Scientist: The target is an alpha/beta hydrolase from Actinomycetes, possibly one domain of it: MVGGTDPADTVLVGHSIGGVNVLRLLETHDPDRDGRFAGAVLVATPARDVGYEALEEFFAAPLDWPRIRRAATSIRVLTAVDDPVLAPDPIEHVRTFATELGATATVTAGGAHFGATPDDHIELPEVVHLIRDCLTGPR

The starting binder is a nanobody of 116 residues: QVQLVESGGGLVQPRGSLRLSCAASGFTSKIMVMSWYRQAPGKEREMVSTINTKVGYTNYSDSVKGRFTISRDNAKNTVYLHMNSLKPEDTAVYYCNAYNFDDDPWGQGTQVTVSS

Predicted structure:
Amino acid sequence: MVGGTDPADTVLVGHSIGGVNVLRLLETHDPDRDGRFAGAVLVATPARDVGYEALEEFFAAPLDWPRIRRAATSIRVLTAVDDPVLAPDPIEHVRTFATELGATATVTAGGAHFGATPDDHIELPEVVHLIRDCLTGPR
Amino acid sequence: QVQLVESGGGLVQPRGSLRLSCAASGFTSKIMVMSWYRQAPGKEREMVSTINTKVGYTNYSDSVKGRFTISRDNAKNTVYLHMNSLKPEDTAVYYCNAYNFDDDPWGQGTQVTVSS
């Protein structure tokens, strides 16, 4: 998580299963009481259960996309076409986030799962730019 | 924990074939992706091929597409790299990698040498 304790100054950042946890946190957040988060950045994040045991509980109930959408002002997605964890089609998840959350996305040809592997092509500046975009732009 | 043991490397003539094996042991049910990487002398380690352990989706680097095939035997927790039409440029140490959320183990590597 990046930002302060006030949602309006906070950008939530999640990678993979951590991104699904961000979605569930947003789903339970009450923006009418506490205000909207400035943003969320979802890196290599699945939009549905893709058959992994670790994800079963996170997707046991349908995601409430309208509630998630209301909870953050800006939602940004970073996904690689060659992501082997999000197979068979990493882009299907991008489409879901764009359609259901009004998210904007950066799609890269490489970078795989953006994990801690030696073939991780994502540079820290890209995620930092997305965070700053959420904090400085109204959208 | 997960342990990986590679085998099958060796010396081969150009246009020849090899099959590499990577046997996984330990807590293998959590592995999401298994991969082959390679590192040639003086170069960075690069992805060769990946296989998703749940849906079986495979991916290949452009340099090996059409020549290499990755496959998995789920019962044995083993992945294979079937290498055909080998070129001197394929000479490298080949490493197996497994990914789960908690651990990212590597094998010790197996040398493949394609004579020029």

Numbering runs sequentially along each chain, with no antibody scheme. What does the site look like?

Colleague: It is mostly loops, including target V50 to Y52, P84 to P88, and H113 to D119, with I17 and E53 on helices. In the binder's CDR1, M32 lies against target Y52, and V33 against target P84 and V85. CDR2 spans target G51, Y52, P84, A87 and P88. In CDR3, Y99 meets target V85 and H113, and F101 meets target I17 and A54. Framework W106 rests on target P118. Every structure and outcome here is computed, not measured.

Scientist: Would the binder bind better or worse after N52R and Y99K?

Colleague: Worse, by the prediction, so the starting design remains the current lead. Binder N52 in CDR2 hydrogen-bonds to target Y52 and the P84 backbone, while binder Y99 covers target V85 and H113. The variant cannot be placed reliably. Long, charged side chains may suit neither spot, though their effects cannot be separated.

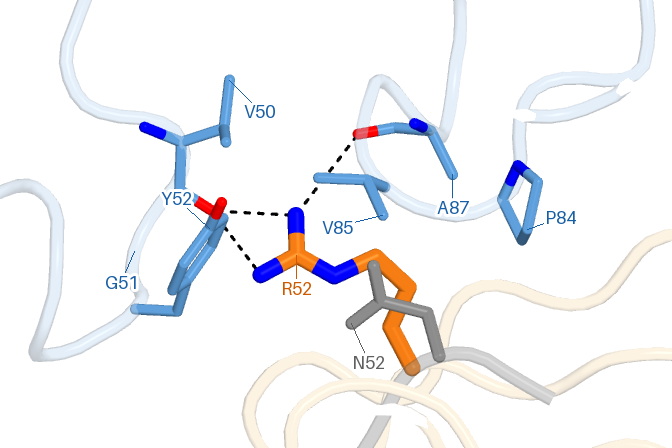
N52R near target Y52, P84 and V85, with the old side chain gray, the new one orange and target residues blue. Here and below, any dashes link polar atoms that lie close in one sampled model; a bond that most other predictions lack is treated as absent in the text.

Scientist: Would you expect K30N and D104S to destabilise the complex?

Colleague: No, it is predicted to be stabilised, and this becomes the current lead. In CDR1, K30 has no consistent contact, whereas N30 brushes target E53 and A54. In CDR3, D104 only grazes target A116 and T117, but S104 hydrogen-bonds to the A116 backbone. The gain could come from that bond, or from shedding either charge.

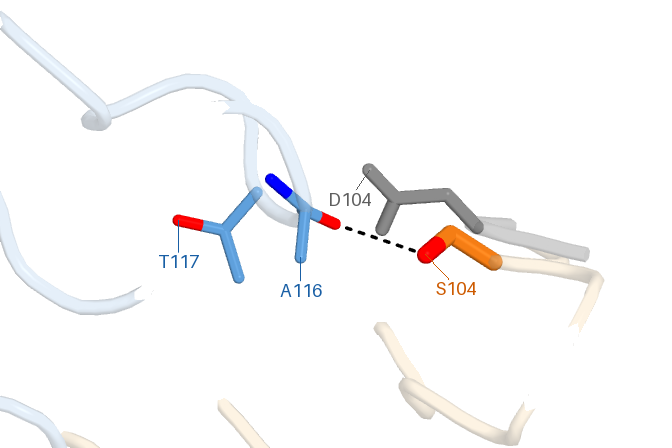
D104S beside target A116 and T117.

Scientist: Should the Y99A and S104A variant bind worse than the current lead?

Colleague: Yes, it is predicted to bind far worse, with no dependable placement. Alanines remove both the ring that lies against target V85, H113 and A116 and the hydroxyl that bonds to the A116 backbone. Losing the ring plausibly leaves a large gap, although both substitutions may contribute.

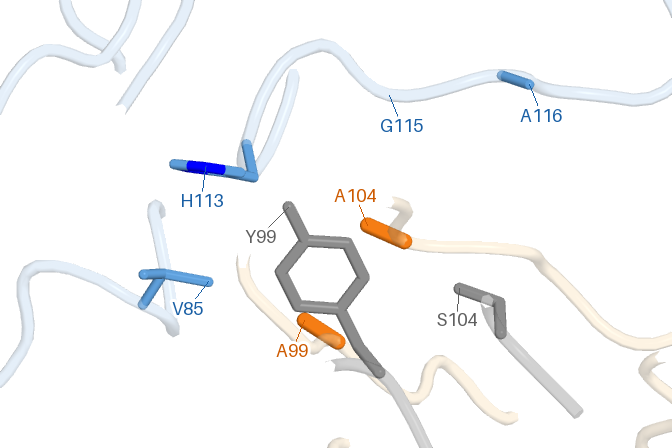
Y99A and S104A with target V85, H113 and A116.

Scientist: Is binding better or worse after K54L and N59G, both in CDR2?

Colleague: Worse, in the model, which settles on no clear arrangement. Binder K54 lies along target G51 and Y52, while N59 only skims target D82. Branched leucine may follow that surface less well than flexible lysine, or glycine may loosen the binder's backbone.

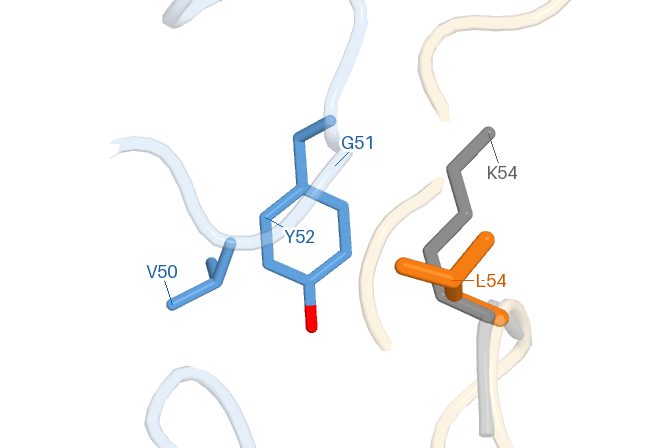
K54L next to target V50, G51 and Y52.

Scientist: Would K54L paired with S29K destabilise the complex?

Colleague: Yes, the prediction is a less stable complex. In CDR1, S29 hydrogen-bonds to target E53, but K29 finds no lasting partner despite its opposite charge. Binder L54 keeps target G51 and loses Y52, and binder Y99 and S104 both lose their hold on target A116. Two setbacks make K54L suspect, without isolating it.

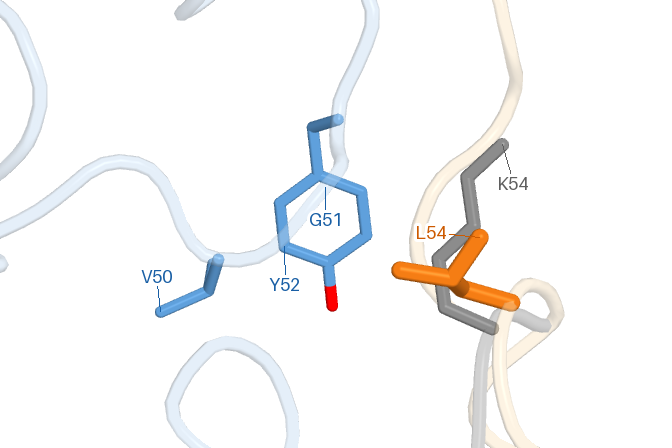
K54L with target G51 and Y52, in the variant that also carries S29K.

Scientist: For deciding what to keep, should N30M and M32L in CDR1 bind worse than the current lead?

Colleague: Yes, predicted binding is worse. Binder M30 drops asparagine's faint contact with target E53 and A54, while L32 still meets target Y52. Binder F101 gains target Y52 and V85, but Y99 loses target A116. These mixed changes do not clearly explain the decline.

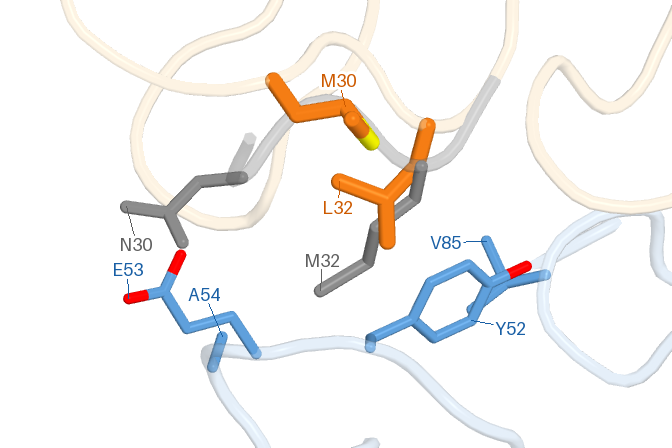
M32L and N30M near target Y52, E53, A54 and V85.

Scientist: Better or worse after M32A and T53V?

Colleague: Neither, predicted binding is similar, and the current lead stays. Even alanine at binder position 32 reaches target Y52, while V53 in CDR2 gives up threonine's slight touch on it. Binder F101 again picks up target Y52 and V85, and K54 loses target G51. The phenylalanine may be compensating for the smaller side chain.

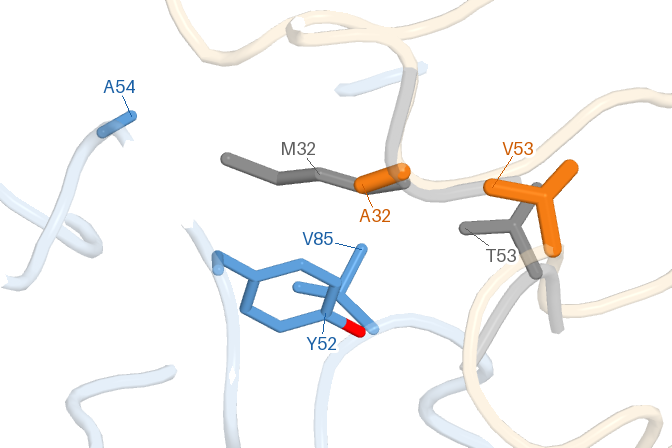
M32A and T53V around target Y52, A54 and V85.

Scientist: Would you expect I31M and F101G to destabilise the complex?

Colleague: Yes, it is likely destabilised in the model. Binder position 31 in CDR1 makes no sustained contact with either side chain. Glycine at 101 abandons target I17 and A54, so losing that hydrophobic cover is the likelier cause.

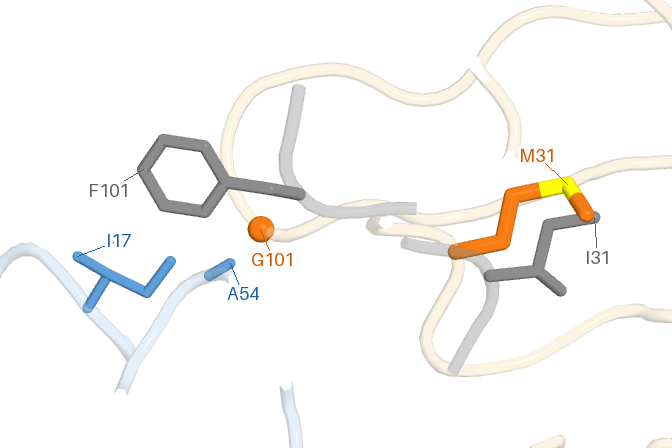
F101G and I31M, shown with target I17 and A54.

Scientist: Should the F101V and S104A variant fall below the current lead?

Colleague: Yes, it is expected to bind worse. Binder V101 still reaches target I17 and A54, but valine offers less surface than a ring. Binder A104 loses the hydrogen bond and just grazes target A116. Either loss could matter.

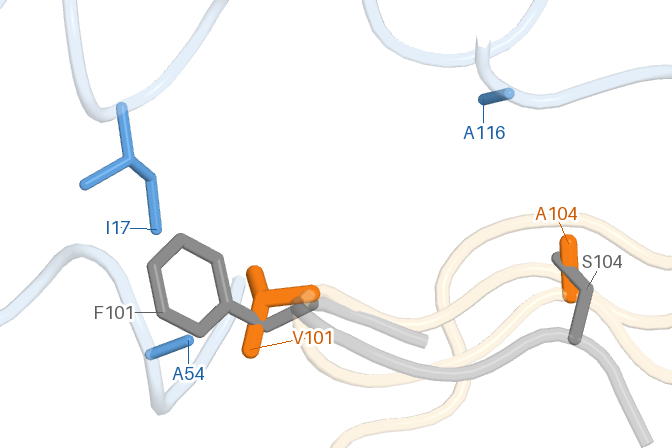
F101V and S104A beside target I17, A54 and A116.

Scientist: Would binding be better or worse after V33T and K54R?

Colleague: Far worse, as predicted, and the binder has no convincing position. Threonine puts a hydroxyl where binder V33 meets the nonpolar target P84 and V85, which could be costly to bury. Arginine brings a bulkier tip to target G51 and Y52. The blame could lie with either.

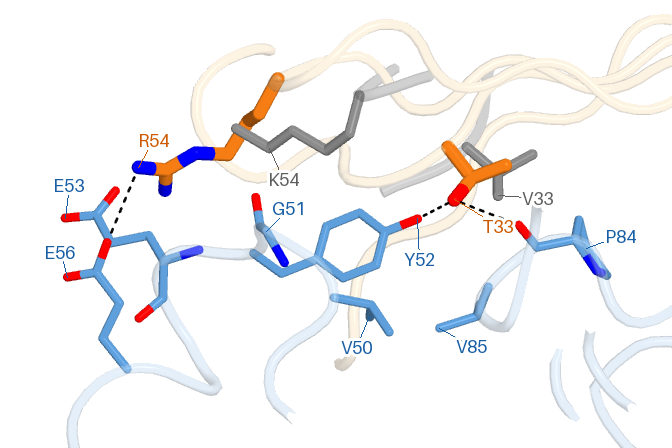
K54R and V33T near target G51, Y52, P84 and V85.

Scientist: Would V55N and F101Y destabilise the complex?

Colleague: No, the computed complex is more stable, and this becomes the current lead. In CDR2, V55 only brushes target A87, whereas N55 hydrogen-bonds to its backbone. Binder Y101 keeps a ring against target I17 and trades A54 for S16. Both plausibly help, adding polar groups at spots that are only partly hydrophobic.

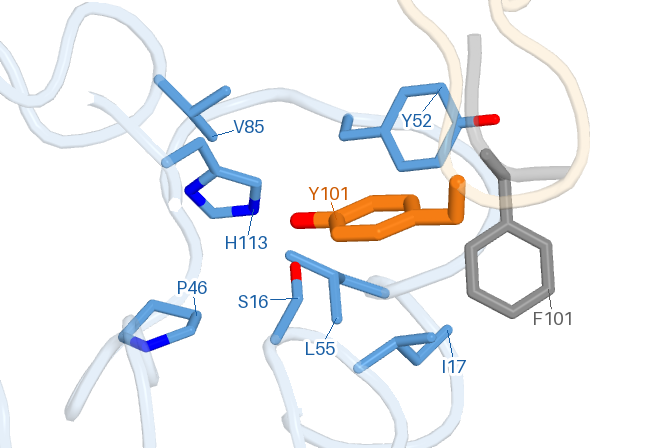
F101Y among target S16, I17, Y52 and H113.

Scientist: Should Y57F and S104I bind worse than this new lead?

Colleague: No, the prediction is about the same, so they are not kept. In CDR2, F57 covers target A87 and P88 as tyrosine does, suggesting the hydroxyl is dispensable. Binder I104 rests against target A116 but loses the backbone bond and the contact with target P118. Binder Y99 gains target Y52, which may offset that.

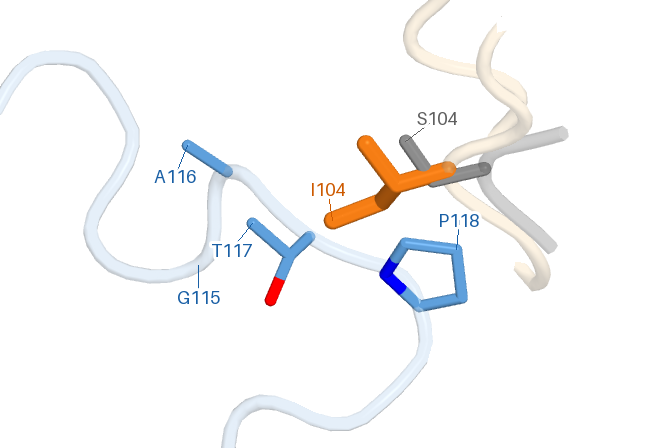
S104I alongside target A116, T117 and P118.

Scientist: Is binding better or worse after N30G and S104A?

Colleague: Neither, it comes out similar in the model, and the current lead holds. Binder position 30 swaps a glancing contact with target E53 for one with Y52. Binder A104 stays against target A116, without the hydrogen bond or target P118. That bond seems optional here, which points toward the partner substitutions in the earlier S104A setbacks.

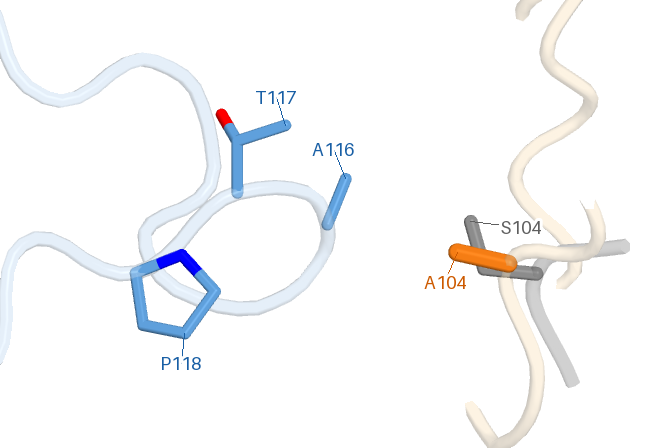
S104A near target A116, T117 and P118.

Scientist: Would you expect Y99F and Y101P to destabilise the complex?

Colleague: Yes, it is predicted to be destabilised. Binder F99 keeps target V85 but loses H113 and A116, and P101 lets go of target S16 and I17. Proline may also reshape CDR3, so the missing hydroxyl at 99 need not be responsible. A new bond from binder N59 to the target D82 backbone does not make up the loss.

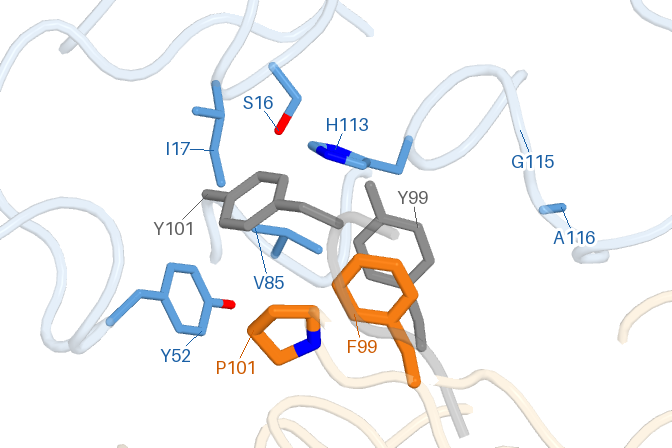
Y99F and Y101P with target S16, I17, V85, H113 and A116.

Scientist: Should the N55D and Y57G variant bind worse than the current lead?

Colleague: Yes, far worse by the prediction, and its placement is uncertain. Aspartate lacks the amide with which binder N55 can donate a hydrogen bond to the target A87 backbone. Glycine also removes the ring over target A87 and P88, so both probably weaken the grip on the same loop.

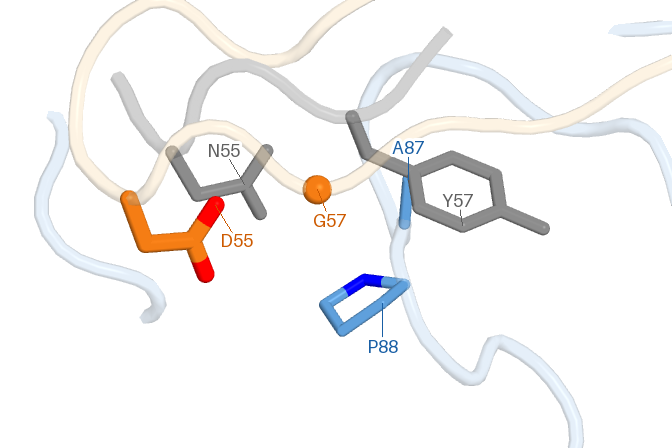
N55D and Y57G beside target A87 and P88.

Scientist: Better or worse after K54M and N55F?

Colleague: Predicted binding is far worse. Binder M54 keeps target Y52 but loses G51. Binder F55 gives up the bond to target A87 and lies against target G51 and Y52 instead, while Y101 gains target A54. Extra hydrophobic contact apparently cannot replace the polar arrangement in CDR2.

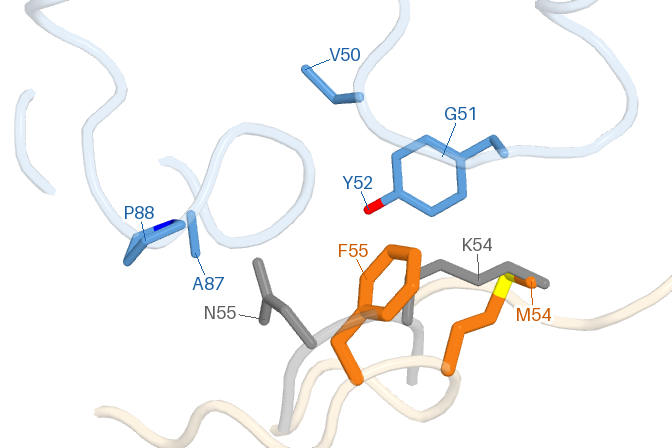
N55F and K54M with target G51, Y52, A87 and P88.

Scientist: Would N52T and P105T destabilise the complex?

Colleague: Yes, severely in the model, with no trustworthy binding geometry. In the current lead, binder N52 hydrogen-bonds to the backbone of target P84 and V85, and shorter threonine probably cannot reproduce that. Binder P105 has no regular target contact, though replacing it could alter the shape of CDR3.

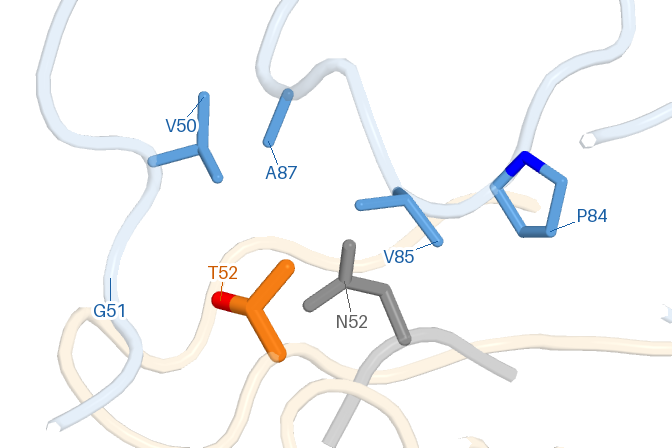
N52T near target P84, V85 and A87.

Scientist: Should the S29H and T50F variant bind worse than the current lead?

Colleague: No, it is predicted to bind far better, and it takes the lead. Binder H29 only skims target E53, as serine does in the design it replaces. In CDR2, F50 extends threonine's contact with target P84 to include A87. A ring filling space over that nonpolar loop is the likelier explanation, though the substitutions come together.

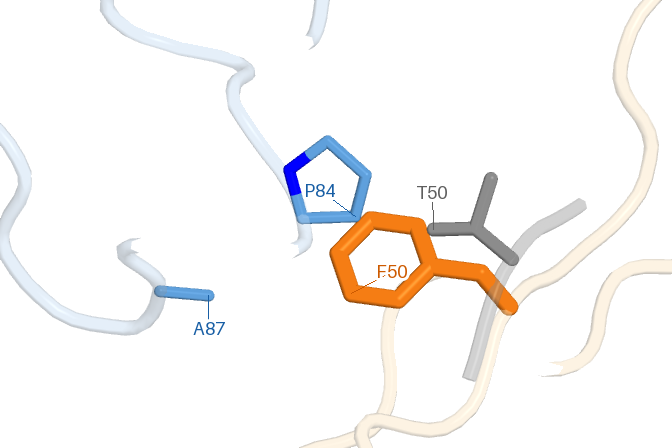
T50F against target P84 and A87.

Scientist: Which design is best overall?

Colleague: That one, carrying S29H, K30N, T50F, V55N, F101Y and D104S. It is predicted to bind far better than the start, with a confidently modelled interface. Its sequence is: QVQLVESGGGLVQPRGSLRLSCAASGFTHNIMVMSWYRQAPGKEREMVSFINTKNGYTNYSDSVKGRFTISRDNAKNTVYLHMNSLKPEDTAVYYCNAYNYDDSPWGQGTQVTVSS

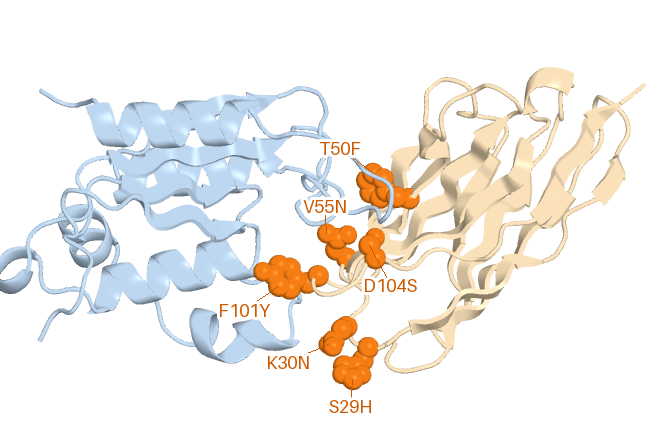
The whole final complex, with the target pale blue, the binder pale orange and side chains that differ from the start as orange spheres.

Scientist: So what does this target want from a binder?

Colleague: The predictions favor nonpolar cover and backbone hydrogen bonds along the target loop from P84 to P88. Binder V33, F50 and an aromatic ring at 57 supply the cover, while N52 and N55 supply the bonds. In CDR3, they favor Y99 against target V85, H113 and A116, and Y101 against target S16, I17 and Y52, with a bond to the G18 backbone. Binder M32 and K54 line the target loop around G51, and W106 covers target P118. Binder positions 30 and 104 look more forgiving, with serine, alanine or isoleucine tolerated at 104.

Since the substitutions come in pairs, the warnings are inferences. The predictions argue against losing the rings at binder positions 57, 99 and 101, making V33 polar, or replacing N52, K54 or N55.